The binder covers a largely helical face of its target, a DUF3316 domain-containing protein from an uncultured Psychromonas species. Acidic side chains sit in the middle of this face, with nonpolar and aromatic ones around them and a loop along one edge. The binder is a nanobody, numbered sequentially along its chain. All structures and outcomes here come from computer prediction, and none has been measured in an experiment.

Target sequence: MRMTTIKTALIASTMAILSTQAFASNTTTHQATRVVPTADMTSKAAAYDLAFDKLAILKTASPTELNNDLGRVAVNYPNSVELNDGAYITVAEKMNANGNTVYTGLVNVSVTFDMAD

Starting nanobody: QVQLVESGGGLVQAGGSLRLSCGASGTISSLNSMGWYRQASGKQRELVASITNSGSTLYADSVKGRFTISRDNAKNTVYLQMNSLKPEDTAVYYCKASGWEGDYRYTYWGQGTQVTVSS

Here is the predicted structure of the unmutated complex.
Amino acid sequence: MRMTTIKTALIASTMAILSTQAFASNTTTHQATRVVPTADMTSKAAAYDLAFDKLAILKTASPTELNNDLGRVAVNYPNSVELNDGAYITVAEKMNANGNTVYTGLVNVSVTFDMAD
Amino acid sequence: QVQLVESGGGLVQAGGSLRLSCGASGTISSLNSMGWYRQASGKQRELVASITNSGSTLYADSVKGRFTISRDNAKNTVYLQMNSLKPEDTAVYYCKASGWEGDYRYTYWGQGTQVTVSS
């Protein structure tokens, strides 16, 4: 029996496996939106400032830090997370249980990320 | 108009500490948020830490646990205590302040102070 033939068959199987893995490594691009709340503030101006600073942090965060801050939108490829243009800030006015008005800054963002097919 | 003046930068060994100060002068009654940005050579300016006039703070993940921002509202001065410094903290540090008139937001910047962390 020729041991060379067995090694050749293993090489062919390895090439087929590599072709399958290359095909299986295909990804698709997805988008998601997230709303990141700030701590409650006693004025609308303070809530906007805090939210603006939170957005500034997100804009320069690494992809993995961004993914963590946004609730792990990308499970398989956390390094693929990118912040899209068009983020905006809103402020929710609410009355707390003590009857006092408070303001929550809301950072509205969308991200692009990859998923396995 | 508001003017911001930073101080306290310099050269320090890795693992060392520095304390930055930023004093605000001028028409300062409208200031809400004060903080620190930094810009390393060839990189975007990034927020390091901020503090509101009520004491709420935010930190970049890269500095959490090492840097502490504080504020003396009576002096309109913000401080950044930087501990456990790393070479990647090397940058020009800029003081930033924001304030409001009605719905219009004003942003003010200092001239910057160099922080250099040697390995």

In the starting model, the target's D49 forms hydrogen bonds with the binder's N32, S98 and W100 and a salt bridge with its R105. The target's D53 forms hydrogen bonds with the binder's S33 and S50 and a salt bridge with its K96. Each round mutates the parent, meaning the best nanobody so far, and is judged against it.

The first round applies S33→Y + L58→R + K96→N, and predicted binding deteriorates sharply. No reliable pose emerges, so we can only reason from the parent. There, S33 in CDR1 and K96 in CDR3 both hold the target's D53, while L58 in CDR2 rests against the target's L50, D53, K54 and I57. The mutations remove a positive partner for the aspartate, enlarge a small one and put charge on a partly nonpolar patch. Any of these could be responsible.

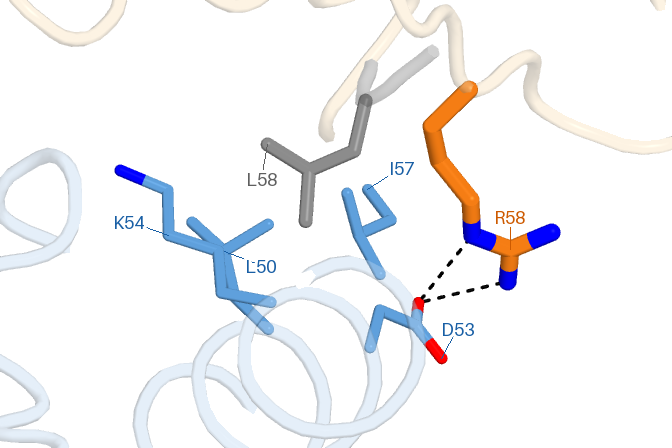
L58→R beside the target's L50, D53, K54 and I57, with the old side chain gray, the new one orange and target residues blue. Here and below, any dashes link polar atoms that lie close in one sampled model; some don't hold up in repeat predictions, and the text doesn't count them.

The L58→H + Y59→E variant's predicted engagement with the target fades drastically. Again the model cannot place the binder with confidence. Y59 only grazes the target's I57 in the parent, so suspicion falls more on replacing the well-packed leucine with polar histidine, although the pair cannot be separated.

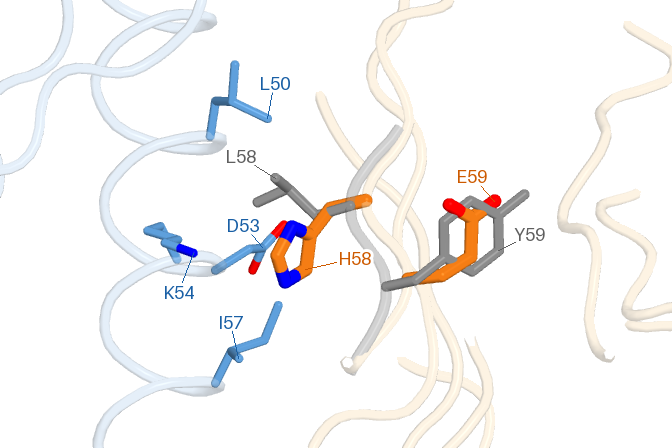
L58→H + Y59→E laid onto the parent's pose, near the target's L50, D53, K54 and I57.

When S50→T + Y59→F + R105→K is introduced into the parent, predicted binding declines steeply. These look like conservative changes, yet no dependable pose remains. Threonine adds a methyl group where CDR2's S50 fits against the target's D53. Lysine keeps the charge of CDR3's R105 but lacks its flat guanidinium group, which may matter for pairing with the target's D49 while lying against F52.

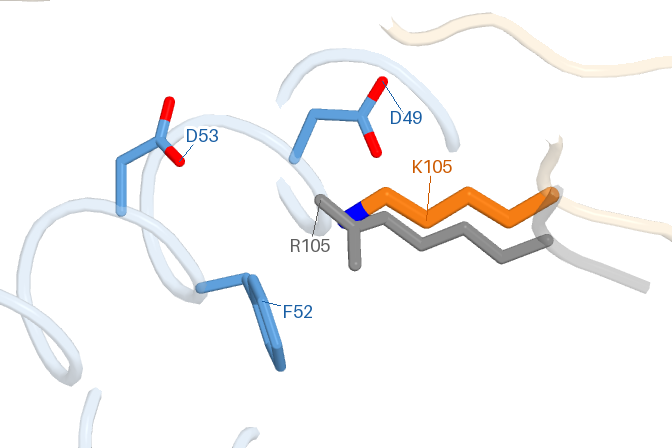
R105→K with the target's D49, F52 and D53.

Predicted binding after S50→Y + W100→F + R105→Y is far worse than the parent's. The pose is too uncertain to read. Tyrosine is much bulkier than the serine facing the target's D53, and it cannot replace arginine's salt bridge to the target's D49. Phenylalanine shrinks the ring at position 100, but its own effect is hidden among the others.

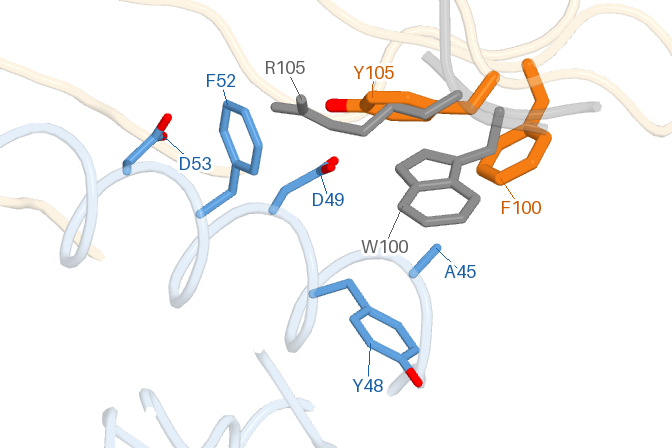
W100→F + R105→Y laid onto the parent's pose, with the target's A45, Y48, D49, F52 and D53.

In a word, the prediction for W100→F + T107→L is "better". Phenylalanine gives up tryptophan's hydrogen bond to the target's D49, but keeps the packing on A45, Y48 and D49 and also reaches F52. The binder's R105 gains a salt bridge to the target's D53, and the backbone of its S33 now bonds to D49. The smaller ring plausibly lets CDR3 settle differently, though position 107, which has no steady target contact, could contribute indirectly. Both mutations carry forward.

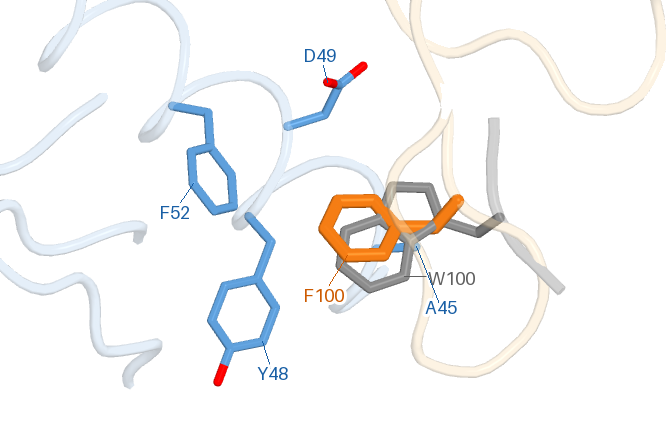
W100→F among the target's A45, Y48, D49 and F52.

Checked in silico, N32→K + S50→K + S98→N looks like a major downgrade. The model finds no trustworthy pose. Lysines might seem natural partners for an acidic face, but the parent's N32, S50 and S98 are short residues already touching the target's D49 or D53. Longer side chains may simply not fit.

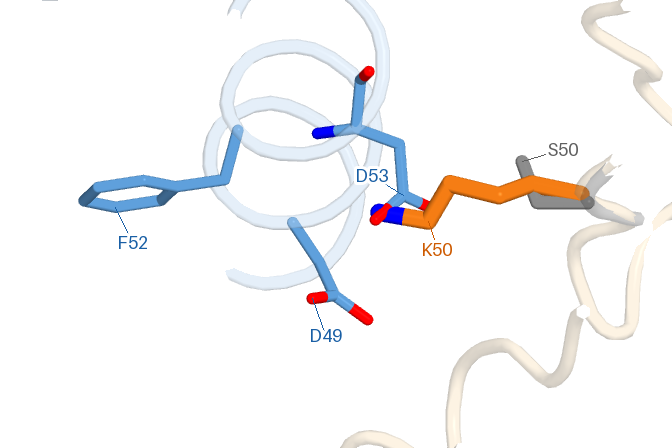
S50→K laid onto the parent's pose, beside the target's D49, F52 and D53.

Modelled binding after S33→K + S50→K deteriorates severely, again without a credible pose. Both serines form hydrogen bonds to the target's D53, which already has the binder's K96 and R105 as charged partners. Extra lysines would probably crowd the site and repel those neighbors.

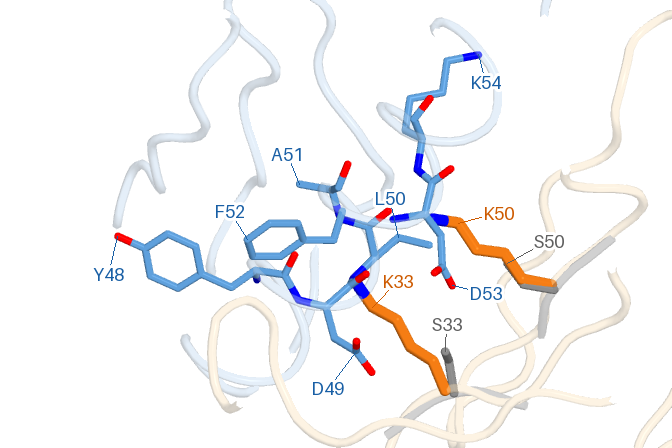
S33→K + S50→K laid onto the parent's pose, against the target's stretch from Y48 to K54.

The N32→Y + G99→R variant's engagement is predicted to fade badly, and its placement is uncertain. In the parent, N32 nestles against the target's A46 and D49, and G99 just brushes D49. Both replacements add considerable bulk near that aspartate, and losing glycine may also restrict the shape of CDR3.

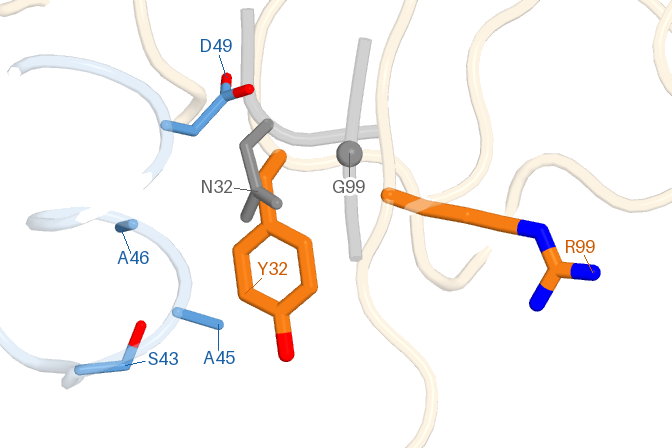
N32→Y + G99→R near the target's S43, A45, A46 and D49.

When T52→Q + S56→D enters the parent, computed binding declines steeply. These CDR2 positions previously made only light contact around the target's M41 and L50. Glutamine now packs on the target's A46 and aspartate bonds to its T42, but the binder's N32 loses its packing on D49 and its framework Q44 leaves the target's T60. The new contacts seem to come at the price of shifting the binder.

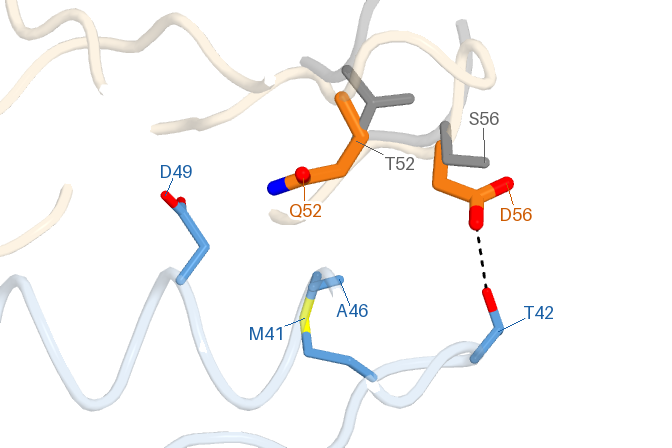
T52→Q + S56→D with the parent laid onto the variant's pose, near the target's M41, T42, A46 and D49.

Predicted binding after F100→E + R105→I is much worse than the parent's. Both new side chains pack only on the target's A45. The aromatic packing and arginine's salt bridges disappear, as do the hydrogen bonds from the binder's S33. The binder's Y37 and K96 find new contacts with the target's aspartates, apparently too little to offset exchanging a positive charge for a negative one over an acidic surface.

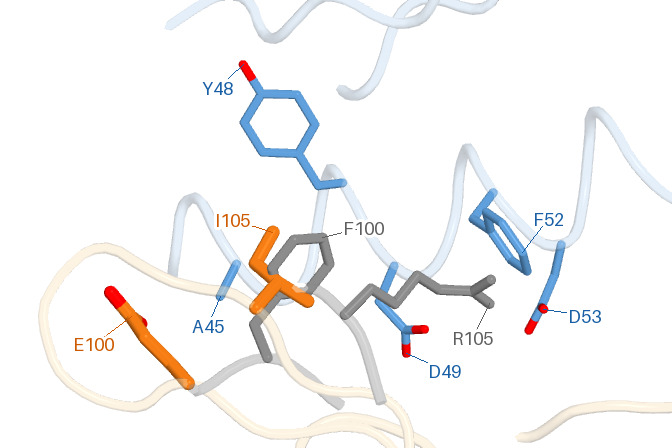
F100→E + R105→I with the target's A45, Y48, D49, F52 and D53.

The computed verdict on S98→H + F100→L is "far worse". Histidine keeps the hydrogen bond to the target's D49 and adds packing on D49 and F52. Leucine, however, retains only the target's A45, and the binder's S33 loses its bonds to both aspartates. Position 100 seems to need a ring to cover this patch, although the larger histidine may also displace its neighbors.

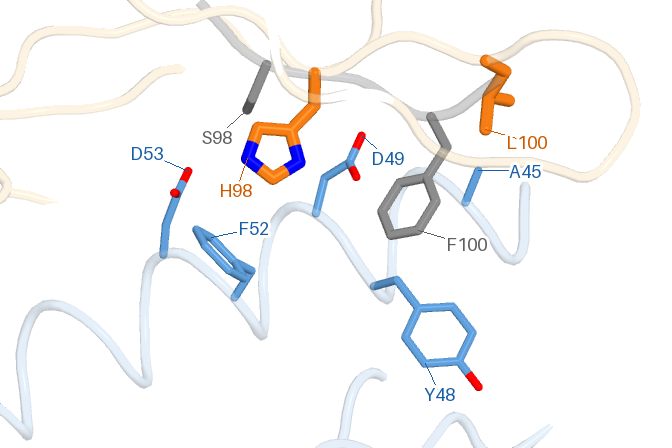
S98→H + F100→L with the target's A45, Y48, D49, F52 and D53.

Tested in silico, N53→S + S54→E looks like an upgrade. The binder's position 53 has no steady target contact before or after. At 54, serine scarcely reached the target's M41, whereas glutamate packs on M41 and T42 and forms hydrogen bonds to T42, including its backbone. The binder's T52 also settles onto M41. Glutamate's reach probably anchors CDR2 to the target's loop, away from the central aspartates. This pair joins the parent.

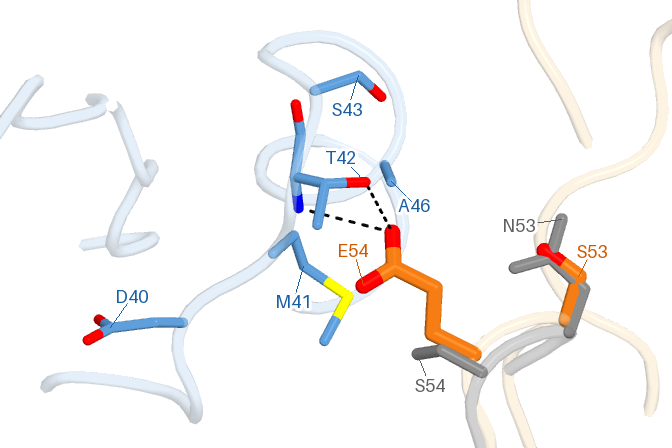
N53→S + S54→E beside the target's D40, M41, T42, S43 and A46.

Predicted binding after S53→N + F100→W + R105→Y deteriorates greatly. The first two mutations restore starting residues, with tryptophan packing on the target's A45 and Y48. Tyrosine touches the target's D49 but loses arginine's salt bridges and its contact with F52. That is a likely cost, though it is entangled with the reversions.

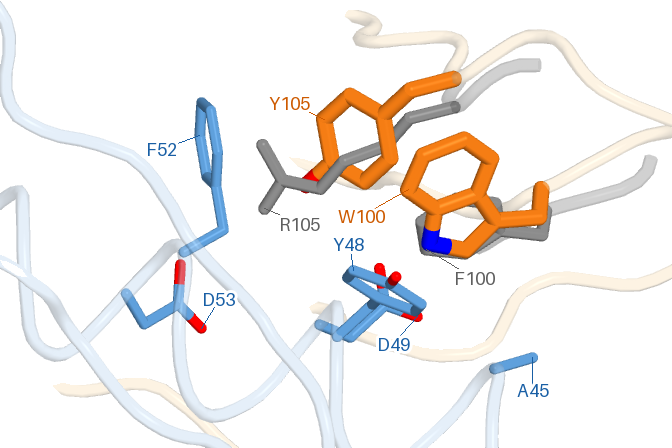
F100→W + R105→Y with the target's A45, Y48, D49, F52 and D53.

The S50→N + K96→R variant's modelled engagement fades. Both replacements keep their polar links to the target's D53, but the binder's S33 switches its hydrogen bond from D53 to D49, and its L47 loses the target's A56. Even with suitable chemistry, larger residues appear to disturb the arrangement around this aspartate.

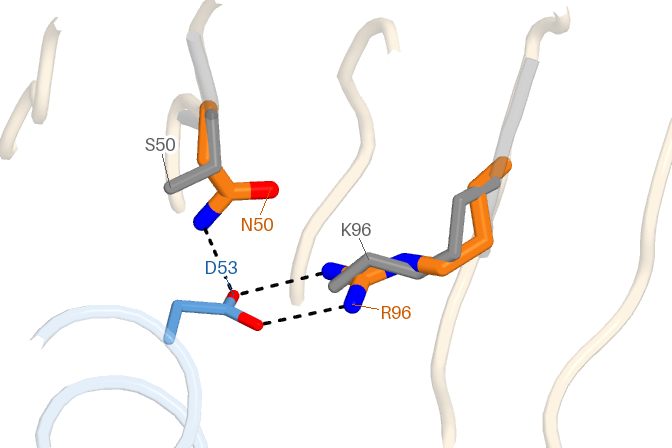
S50→N + K96→R around the target's D53.

When N32→Y + G99→R is introduced into the present parent, predicted binding declines, less steeply than it did from the earlier one. This time the pose is readable. Tyrosine packs on the target's A45 and A46 but leaves D49, and arginine finds no steady partner. The binder's S33 also loses the target's D53, suggesting that the added bulk unsettles the center.

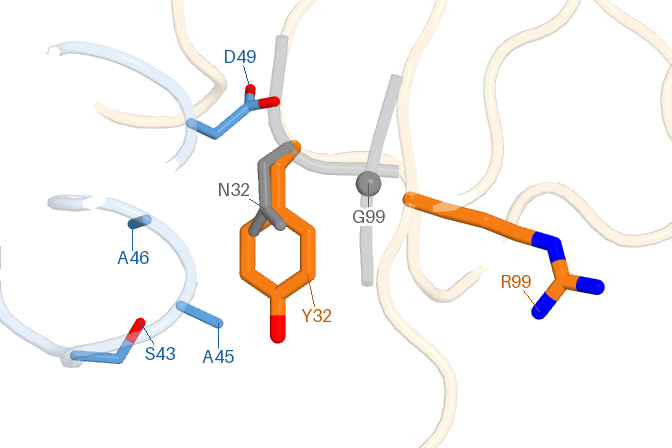
N32→Y + G99→R beside the target's S43, A45, A46 and D49.

Computed binding after E54→V + L58→K is far below the parent's, with no convincing pose. Valine's side chain cannot form glutamate's hydrogen bonds to the target's T42. Lysine brings charge to the target's L50 and I57, close to its like-charged K54. Either change could weaken the hold of CDR2.

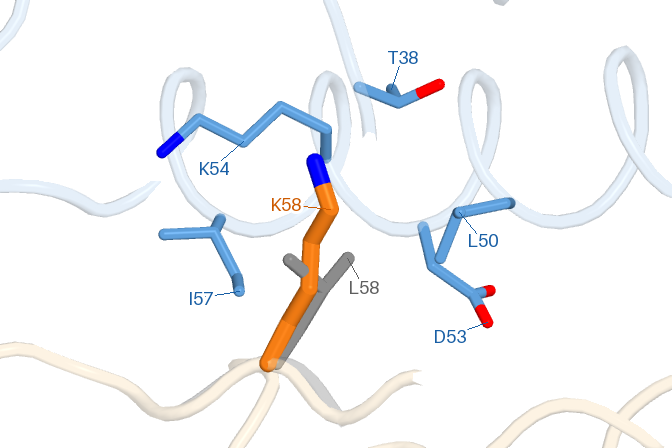
L58→K laid onto the parent's pose, near the target's T38, L50, D53, K54 and I57.

For T52→S + S56→I + E101→D, the one-word prediction is "better". Isoleucine packs on the target's A39 and L50, which serine only skimmed, while the smaller residue at 52 largely withdraws from M41 and L50. Position 101 in CDR3 has no steady target contact either way. The nonpolar packing at 56 is the likeliest gain, despite the binder's F100 losing the target's F52 and its R105 losing D53. No mutation is isolated, and all three carry forward.

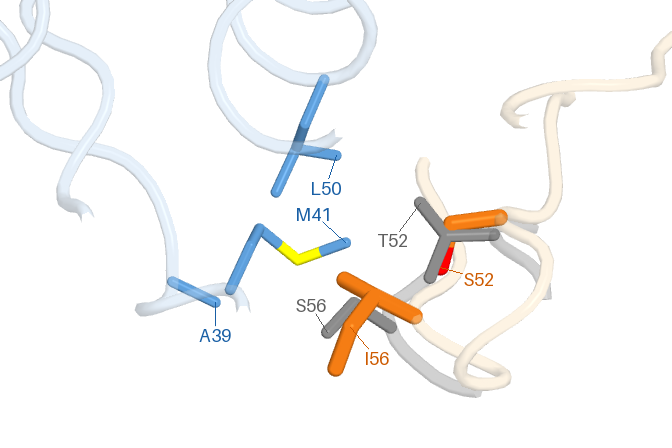
T52→S + S56→I with the target's A39, M41 and L50.

Checked in silico, E54→N + S98→H looks like a large downgrade. The shorter asparagine still touches the target's M41 but loses T42. Histidine again bonds to the target's D49 and packs on F52, while the binder's F100 loses Y48 and its L58 loses I57. Both the lost loop anchor and crowding at 98 may contribute.

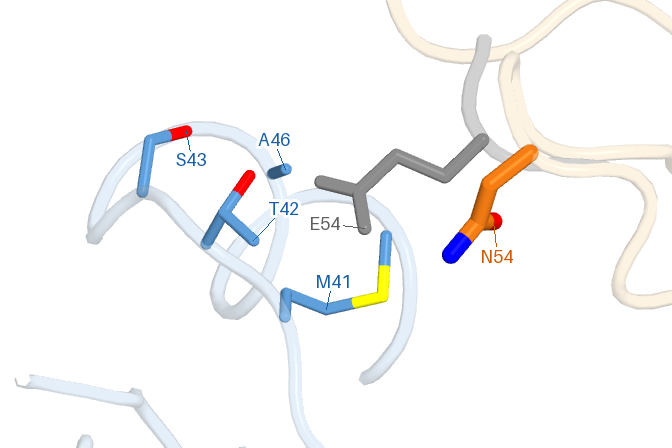
E54→N beside the target's M41, T42, S43 and A46.

The best design overall carries T52→S + N53→S + S54→E + S56→I + W100→F + E101→D + T107→L. It is predicted to bind far better than the starting nanobody, and its interface is modelled with confidence.

Final nanobody: QVQLVESGGGLVQAGGSLRLSCGASGTISSLNSMGWYRQASGKQRELVASISSEGITLYADSVKGRFTISRDNAKNTVYLQMNSLKPEDTAVYYCKASGFDGDYRYLYWGQGTQVTVSS

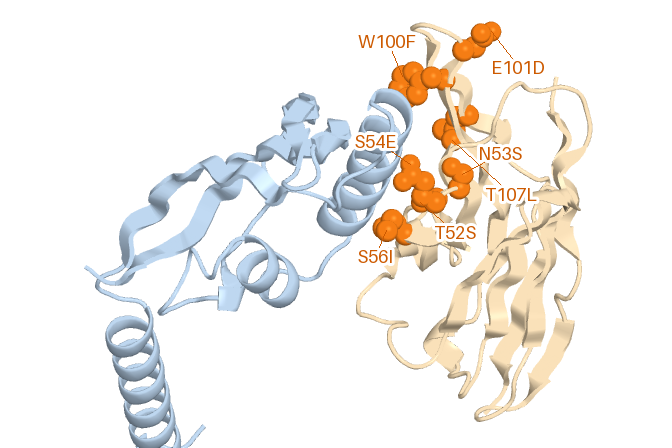
The final complex, with the target pale blue, the binder pale orange and side chains that differ from the start as orange spheres.

For this target, the predictions favor a closely fitted polar center. The binder's short N32, S33, S50 and S98 supply hydrogen bonds to the target's D49 and D53, while its K96 and R105 supply the positive charge. Around that center they favor an aromatic ring at 100, with phenylalanine in the best design, against the target's A45 and Y48. They also favor nonpolar I56 and L58 over the target's L50 and its neighbors, and a glutamate at 54 long enough to reach the target's T42.

The predictions disfavor bulkier residues or extra lysines around the aspartates, polar or charged replacements for the binder's L58, and loss of its R105. Because the mutations always come in groups, these preferences are inferences from recurring patterns, with no single substitution tested alone.